# Substitutions in a nanobody modelled against a metallopeptidase family protein

## The starting design

The starting design was a 116-residue nanobody (VHH) placed against a metallopeptidase family protein from the Bacteroidota/Chlorobiota group. All structures and all verdicts on binding came from computation, not measurement. Residues are numbered sequentially along each chain, without an antibody numbering scheme.

Target: MAQQRGHIELTRDAFEEIAQDAYDALPDDFHDTIDNVYIVVEDYPSEETQKKMRVSREGLLGLYEGVPLTQRGTWYGSTPVLPDRITLYQKNIEAVCRDEDELELRIMEVLFHELGHYFGMDEKQVRAAMKKFM

Starting nanobody: QVQLQESGGGLVQAGGSLRLSCVASGRTSGLYRDVWFRQAPGKERKFVAAIEDDETEYAESVKGRFTISRDNAKNTVHLQMNSLKPEDTAVYYCHSDDRDRMVVYWGKGTQVTVSS

Backbone model:
């Protein structure tokens, strides 16, 4: 019997290429407004991140780390700006996707959601914005 | 914090039935895709069935024999497994994808063993 896979598994390089495509497909408003954000890919969240976020190793698909736009007061522009970072957890995302099309769509959803946090949106606001775009 | 707890696994003879349940404690209202996966020893985890917005999906190997359902009032997902075969033997995992928050939850699994 041939081996059967229940989900897609890619090399890091292939995953990162799809992630870049997903990022590029987001609305221009995100790209025009966002400054100094990095996309990083890891297999799984660290144990420290798991504790901080109160999630299992397998439970986190993405994480935004930085100062949300709504929390940037007058002092923010007068000190060095730390890079904002969005981490995608490759193995966790792949575990819920069956092919590359589903993977790209899921990565777009994760990025959209994490960028919503950059804009200070609550969960309802993120969902409404995502539904309008996607 | 959402936690998934499976129950209803066990030993059953071929041709028999089992009903699995997955209770999602701490789950708020929202858009969820709930999924059963299974993993036989030494094999990759495989999709079994999913439910999202009352739409269901089944792996070809279980169509007509398994039925997934959801009771939103009790935050419970069920998998009714009929006409069980030895090849259905696996650990069955409950999985919940919070489509709004981009967080997923996995249960710890429940063993199903189907003897000839």
């Amino acid at each position: 019997m041939a081996q059967q896979r229940g989900h897609i598994e890619l090399t890091r390089d292939a995953f990162e290429e799809i992630a870049q495509d997903a990022y590029d497909a987001l609305p221009d408003d995100f790209h025009d407004t966002i400054d100094n954000v990095y996309i990083v890919v890891e297999d799984y969240p660290s144990e420290e991140t798991q504790k901080k976020m109160r999630v299992s190793r397998e439970g986190l698909l993405g994480l935004y780390e930085g100062v949300p736009l709504t929390q940037r007061g007058t002092w923010y522009g007068s000190t060095p700006v730390l890079p904002d970072r969005i981490t995608l957890y490759q193995k966790n995302i792949e575990a819920v996707c069956r092919d590359e099309d589903e993977l790209e769509l899921r990565i777009m959803e994760v990025l959209f959601h994490e960028l919503g946090h950059y804009f200070g949106m609550d969960e309802k606001q993120v969902r409404a914005a995502m539904k309008k775009f996607m | 914090q959402v936690q998934l707890q499976e129950s209803g696994g066990g030993l059953v003879q071929a041709g028999g039935s089992l009903r699995l349940s997955c209770v999602a404690s701490g789950r708020t209202s929202g858009l969820y895709r709930d999924v059963w996966f299974r993993q036989a020893p030494g094999k990759e985890r495989k999709f079994v069935a999913a439910i999202e917005d009352d739409e269901t999906e089944y792996a070809e190997s279980v169509k007509g024999r398994f039925t997934i359902s959801r009771d939103n009032a009790k935050n419970t997902v069920h998998l009714q497994m009929n006409s069980l075969k030895p090849e259905d033997t696996a650990v069955y995992y409950c999985h919940s994808d919070d489509r709004d928050r981009m967080v997923v939850y996995w249960g710890k699994g429940t063993q199903v063993t189907v003897s000839s």

CDR3 supplied most of the contacts. Its D97, R99 and D100 formed salt bridges with the target's helical R106, E109 and R127, respectively. Binder M102 lay against target H113, and binder V104 met the target loop bearing G59 and L61. In CDR2, E57 paired with target R98.

## CDR1 and the charged residues of CDR3

The first trial combined R33I in CDR1 with D97G in CDR3 and was inferior by the score. Binder R33 had sat near the like-charged target R98, while D97 had bridged to target R106. The variant could not be placed reliably. Losing the salt bridge may have outweighed any relief of repulsion, but neither substitution was tested alone.

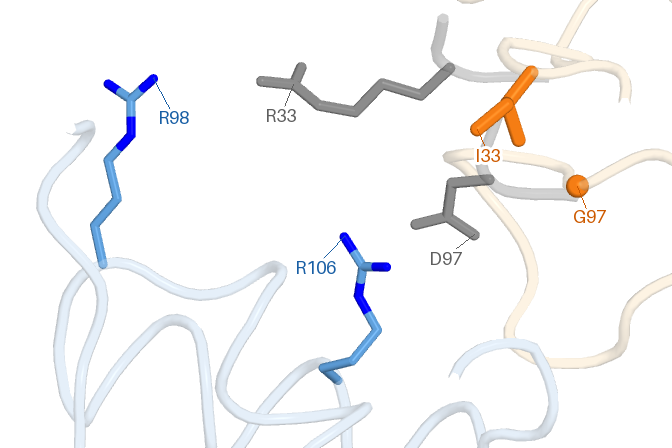
R33I and D97G with target R98 and R106, showing old side chains in gray, new ones in orange and target residues in blue. Each close-up shows one of several predicted models, with close polar atoms joined by dashes; the description keeps to bonds found in a majority of the models.

R101N, in CDR3, was level with the parent sequence by the score and was not retained. The arginine had rested against target E123, whereas the shorter asparagine only grazed target E123 and H113. That arginine contact apparently contributed little.

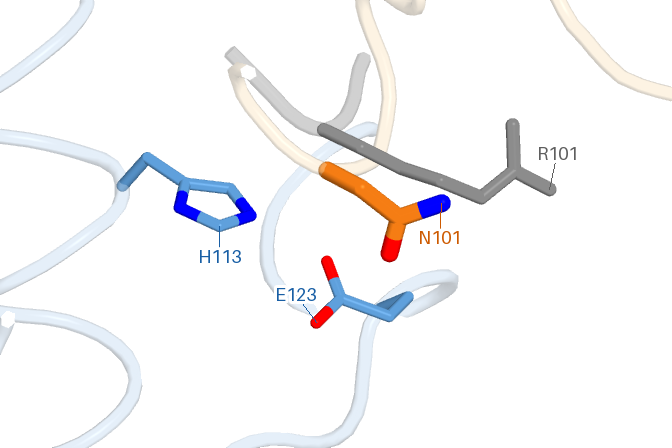
R101N with target H113 and E123.

The CDR3 pair R101K and V103R proved superior, and both were carried forward. Lysine kept the contact with target E123 and added a backbone hydrogen bond to target H113. Valine had scarcely reached target G59, but the longer arginine lay against target L60. Either substitution could have supplied the gain.

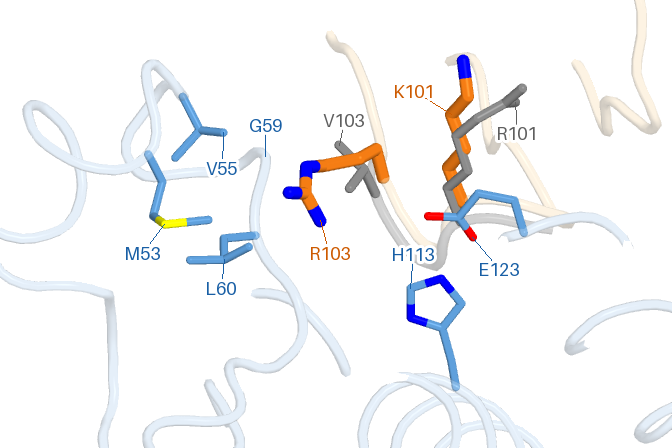
R101K and V103R with target residues including L60, H113 and E123.

## CDR3 between the target loop and helices

By the score, M102I in CDR3 was superior and entered the parent sequence. Methionine had touched target E109, H113 and M130; isoleucine settled against target L61, V110 and H113. A compact, branched side chain probably suited this largely nonpolar site. The framework also gained contacts, binder E44 with target H7 and binder W106 with target A95.

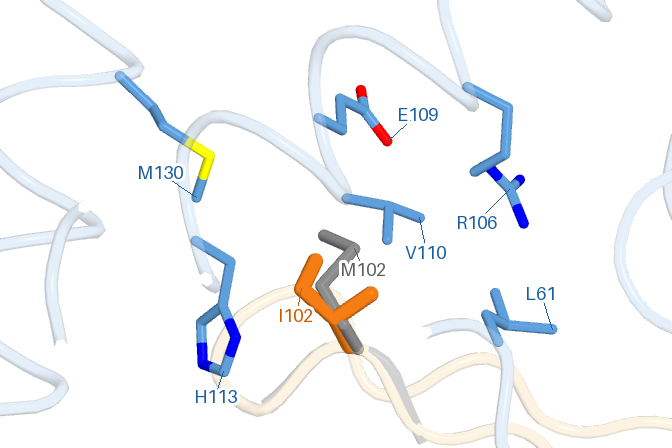
M102I with target residues including L61, V110 and H113.

R99W, also in CDR3, was far inferior and was dropped. Arginine had formed a salt bridge with target E109 despite lying near target R106. Tryptophan yielded no dependable model of the complex, perhaps because a bulky, uncharged ring fitted poorly among these charges.

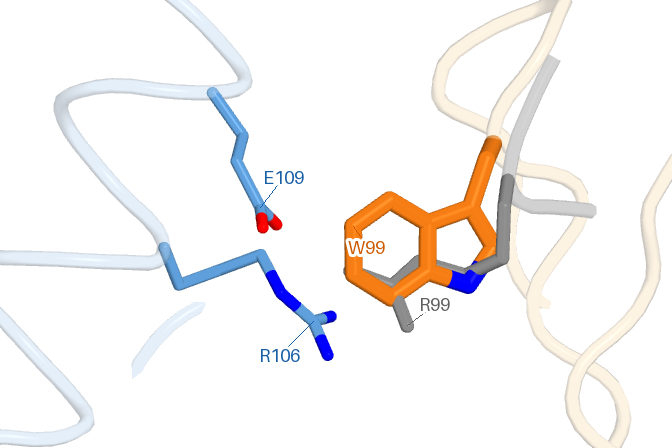
R99W with target R106 and E109.

V104I, further along CDR3, was far inferior by the score. Valine had contacted target G59 and L61 and shared a backbone hydrogen bond with G59. With isoleucine the binder's placement became uncertain, leaving no contacts to explain why one extra carbon mattered so much.

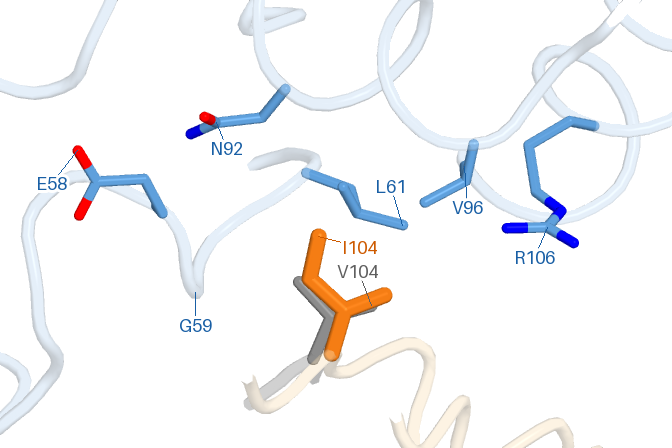
V104I with target residues including G59 and L61.

The CDR3 charge reversal R99E gave a superior design, which became the parent sequence. Glutamate gave up the bridge to target E109, avoided the repulsion from target R106, and paired with target R127, which binder D100 released. Binder I102 traded its side-chain contact with target L61 for a backbone hydrogen bond to it, and reached target E114. Better charge matching, the reseated loop, or both may have helped.

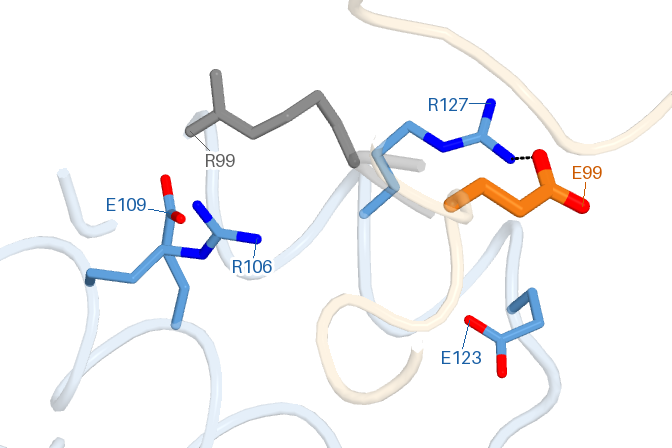
R99E with target R106, E109, E123 and R127.

Together, D97G and I102Q in CDR3 were inferior and were set aside. Glycine lost the bridge to target R106 and made no lasting contact. Glutamine kept the backbone bond to target L61 and hydrogen-bonded to target E114, which isoleucine had simply touched. New salt bridges, binder R33 to target E102 and binder E52 to target R106, evidently did not compensate.

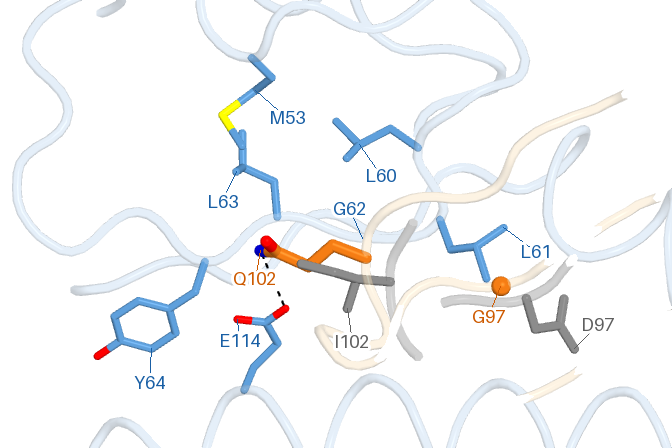
D97G and I102Q with target residues including L61, G62 and E114.

The reversion I102M was far inferior by the score. Methionine lay against target E109, V110 and H113, without isoleucine's backbone bond to target L61 or its contact with target E114. Isoleucine had now prevailed in two backgrounds, suggesting that shape mattered beyond hydrophobicity.

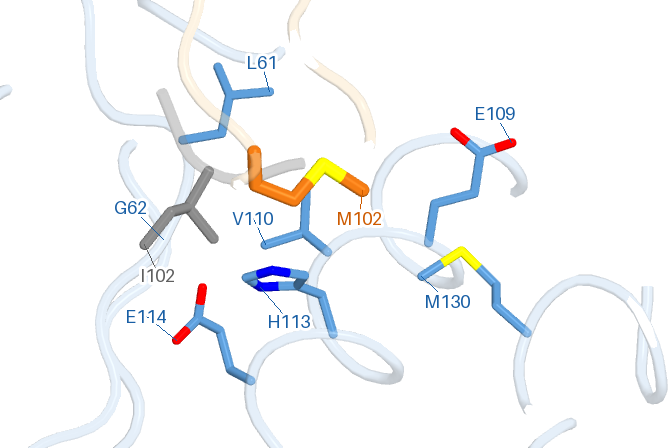
I102M with target residues including L61, E109, V110 and H113.

V104F produced a far inferior design and was discarded. Phenylalanine preserved valine's interactions with target G59 and L61 and extended to target V96. Binder D100 regained target R127, and binder I102 and R103 touched target L61 and L60, respectively. However, I102 lost its backbone bond to L61 and its contact with target E114, and framework F47 left target R98. The ring may have displaced the rest of the binder.

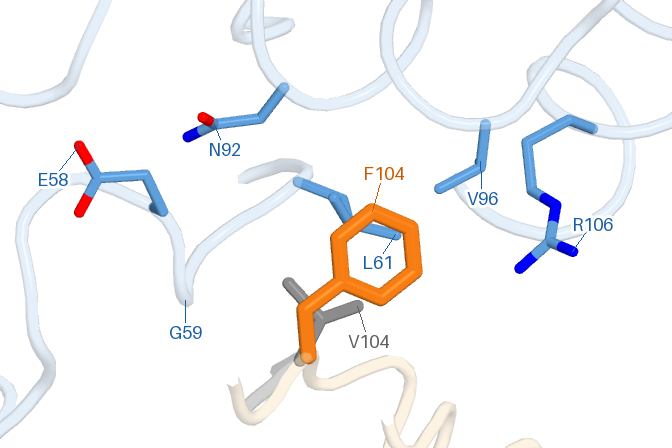
V104F with target residues including G59, L61 and V96.

## CDR1, CDR2 and the flanks of CDR3

E57D in CDR2, combined with V104I in CDR3, was superior by the score, and both were retained. The shorter aspartate kept the bridge to target R98 without glutamate's close approach to target E102, plausibly easing repulsion. Isoleucine reproduced valine's contacts with target G59 and L61. Binder Y32 gained a contact with target R127, W106 one with target A95, and F47 a backbone hydrogen bond with target G6. V104I alone had fared badly before R99E was present, so its effect seemed to depend on context.

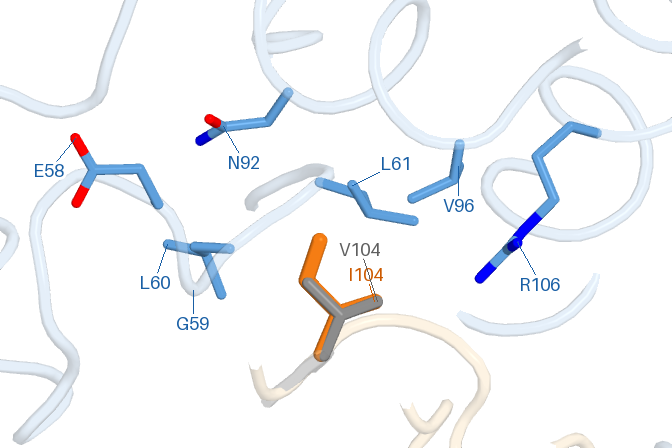
V104I with target residues including G59, L60 and L61.

R33Y in CDR1 with R103L in CDR3 was far inferior to the new parent sequence. Binder R33 had bridged to target E102, although near target R98 and R106; tyrosine only brushed E102 and R106. Binder R103 had hydrogen-bonded to the backbone of target M53 and leaned on target V55, whereas leucine made only glancing contacts with that loop. Binder W106 also left target A95. The loss of either arginine's reach and polar bonding could have been responsible.

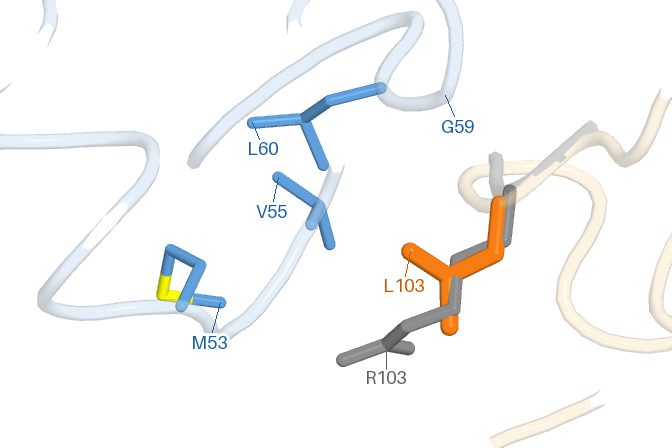
R103L with target M53, V55, G59 and L60.

Y32D in CDR1 and I104Y in CDR3 were jointly far inferior by the score. Aspartate replaced the ring's contact with target R127 by a salt bridge. Tyrosine at 104 kept isoleucine's contacts and reached target V96. Yet framework R45, F47 and W106 lost their interactions with target H7, G6 and A95, respectively. This echoed V104F and again suggested excess bulk, though Y32D may have contributed.

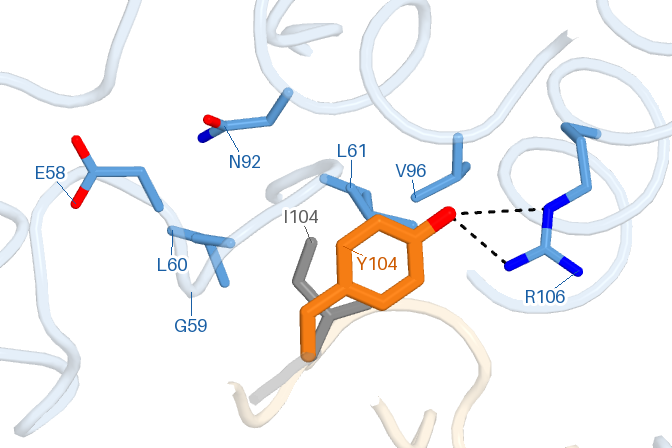
I104Y with target residues including G59, L61 and V96.

Pairing Y32Q in CDR1 with E99L in CDR3 gave a far inferior result. In the parent sequence, Y32 rested on target R127, and E99 now lay against target E123. No trustworthy arrangement emerged for the variant, so the losses of the ring and the charge could not be weighed separately.

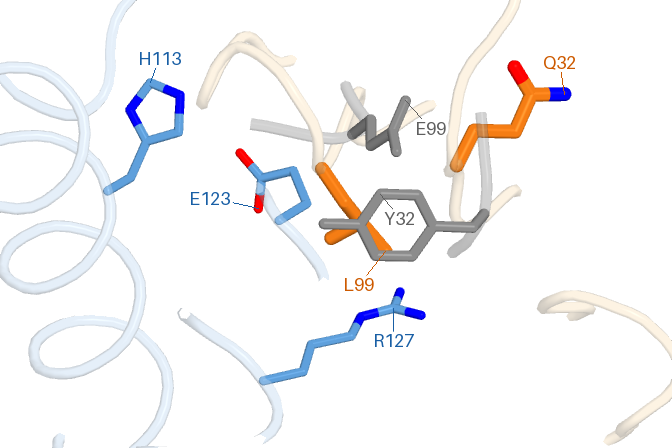
Y32Q and E99L with target H113, E123 and R127.

The reversions D57E in CDR2 and I102M in CDR3 were far inferior by the score. Aspartate had paired with target R98, and isoleucine had bonded to the backbone of target L61 while nestling against target G62, V110, H113 and E114. The variant had no reliable binding position. I102M alone had already been costly, so D57E's share remained unknown.

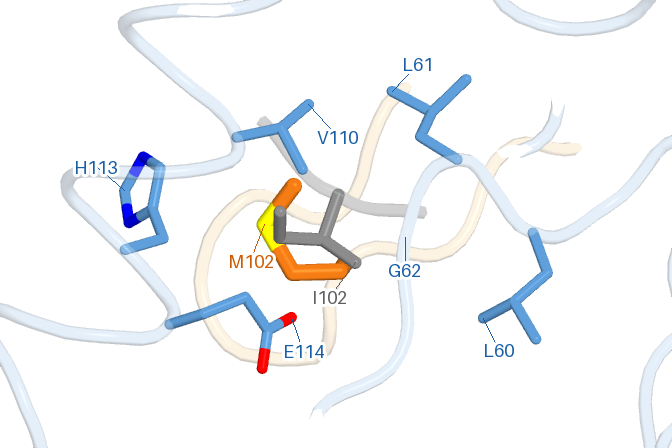
I102M with target residues including L61, V110, H113 and E114.

## The resulting interface

The best design carried E57D, R99E, R101K, M102I, V103R and V104I. It was far superior to the starting design by the score, and its interface was predicted with confidence.

Final nanobody: QVQLQESGGGLVQAGGSLRLSCVASGRTSGLYRDVWFRQAPGKERKFVAAIEDDETDYAESVKGRFTISRDNAKNTVHLQMNSLKPEDTAVYYCHSDDEDKIRIYWGKGTQVTVSS

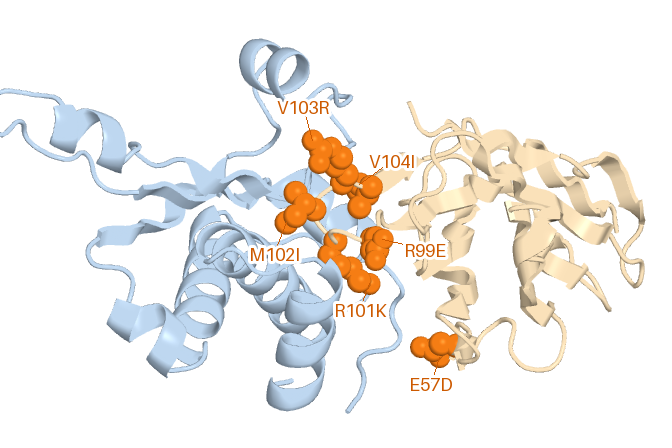
The final complex, with the target in pale blue, the binder in pale orange and the substituted side chains as orange spheres.

The predictions favored a CDR3 held by backbone hydrogen bonds to target G59, L61 and H113. Binder position 102 was best served by isoleucine, against target V110 and H113. Position 104 took valine or, depending on context, isoleucine, against target G59 and L61. Glutamate was preferred at binder position 99, near target E123 and R127, while position 101 appeared more tolerant.

Around this core, the favored design placed binder D57 and D97 opposite target R98 and R106, R33 opposite target E102, R103 along target M53 and V55, and Y32 against target R127. These preferences rested on paired substitutions and were less certain. The predictions argued against methionine at binder position 102, aromatic rings at 104, large nonpolar residues at 99, and local gains that cost backbone bonds or framework contacts elsewhere.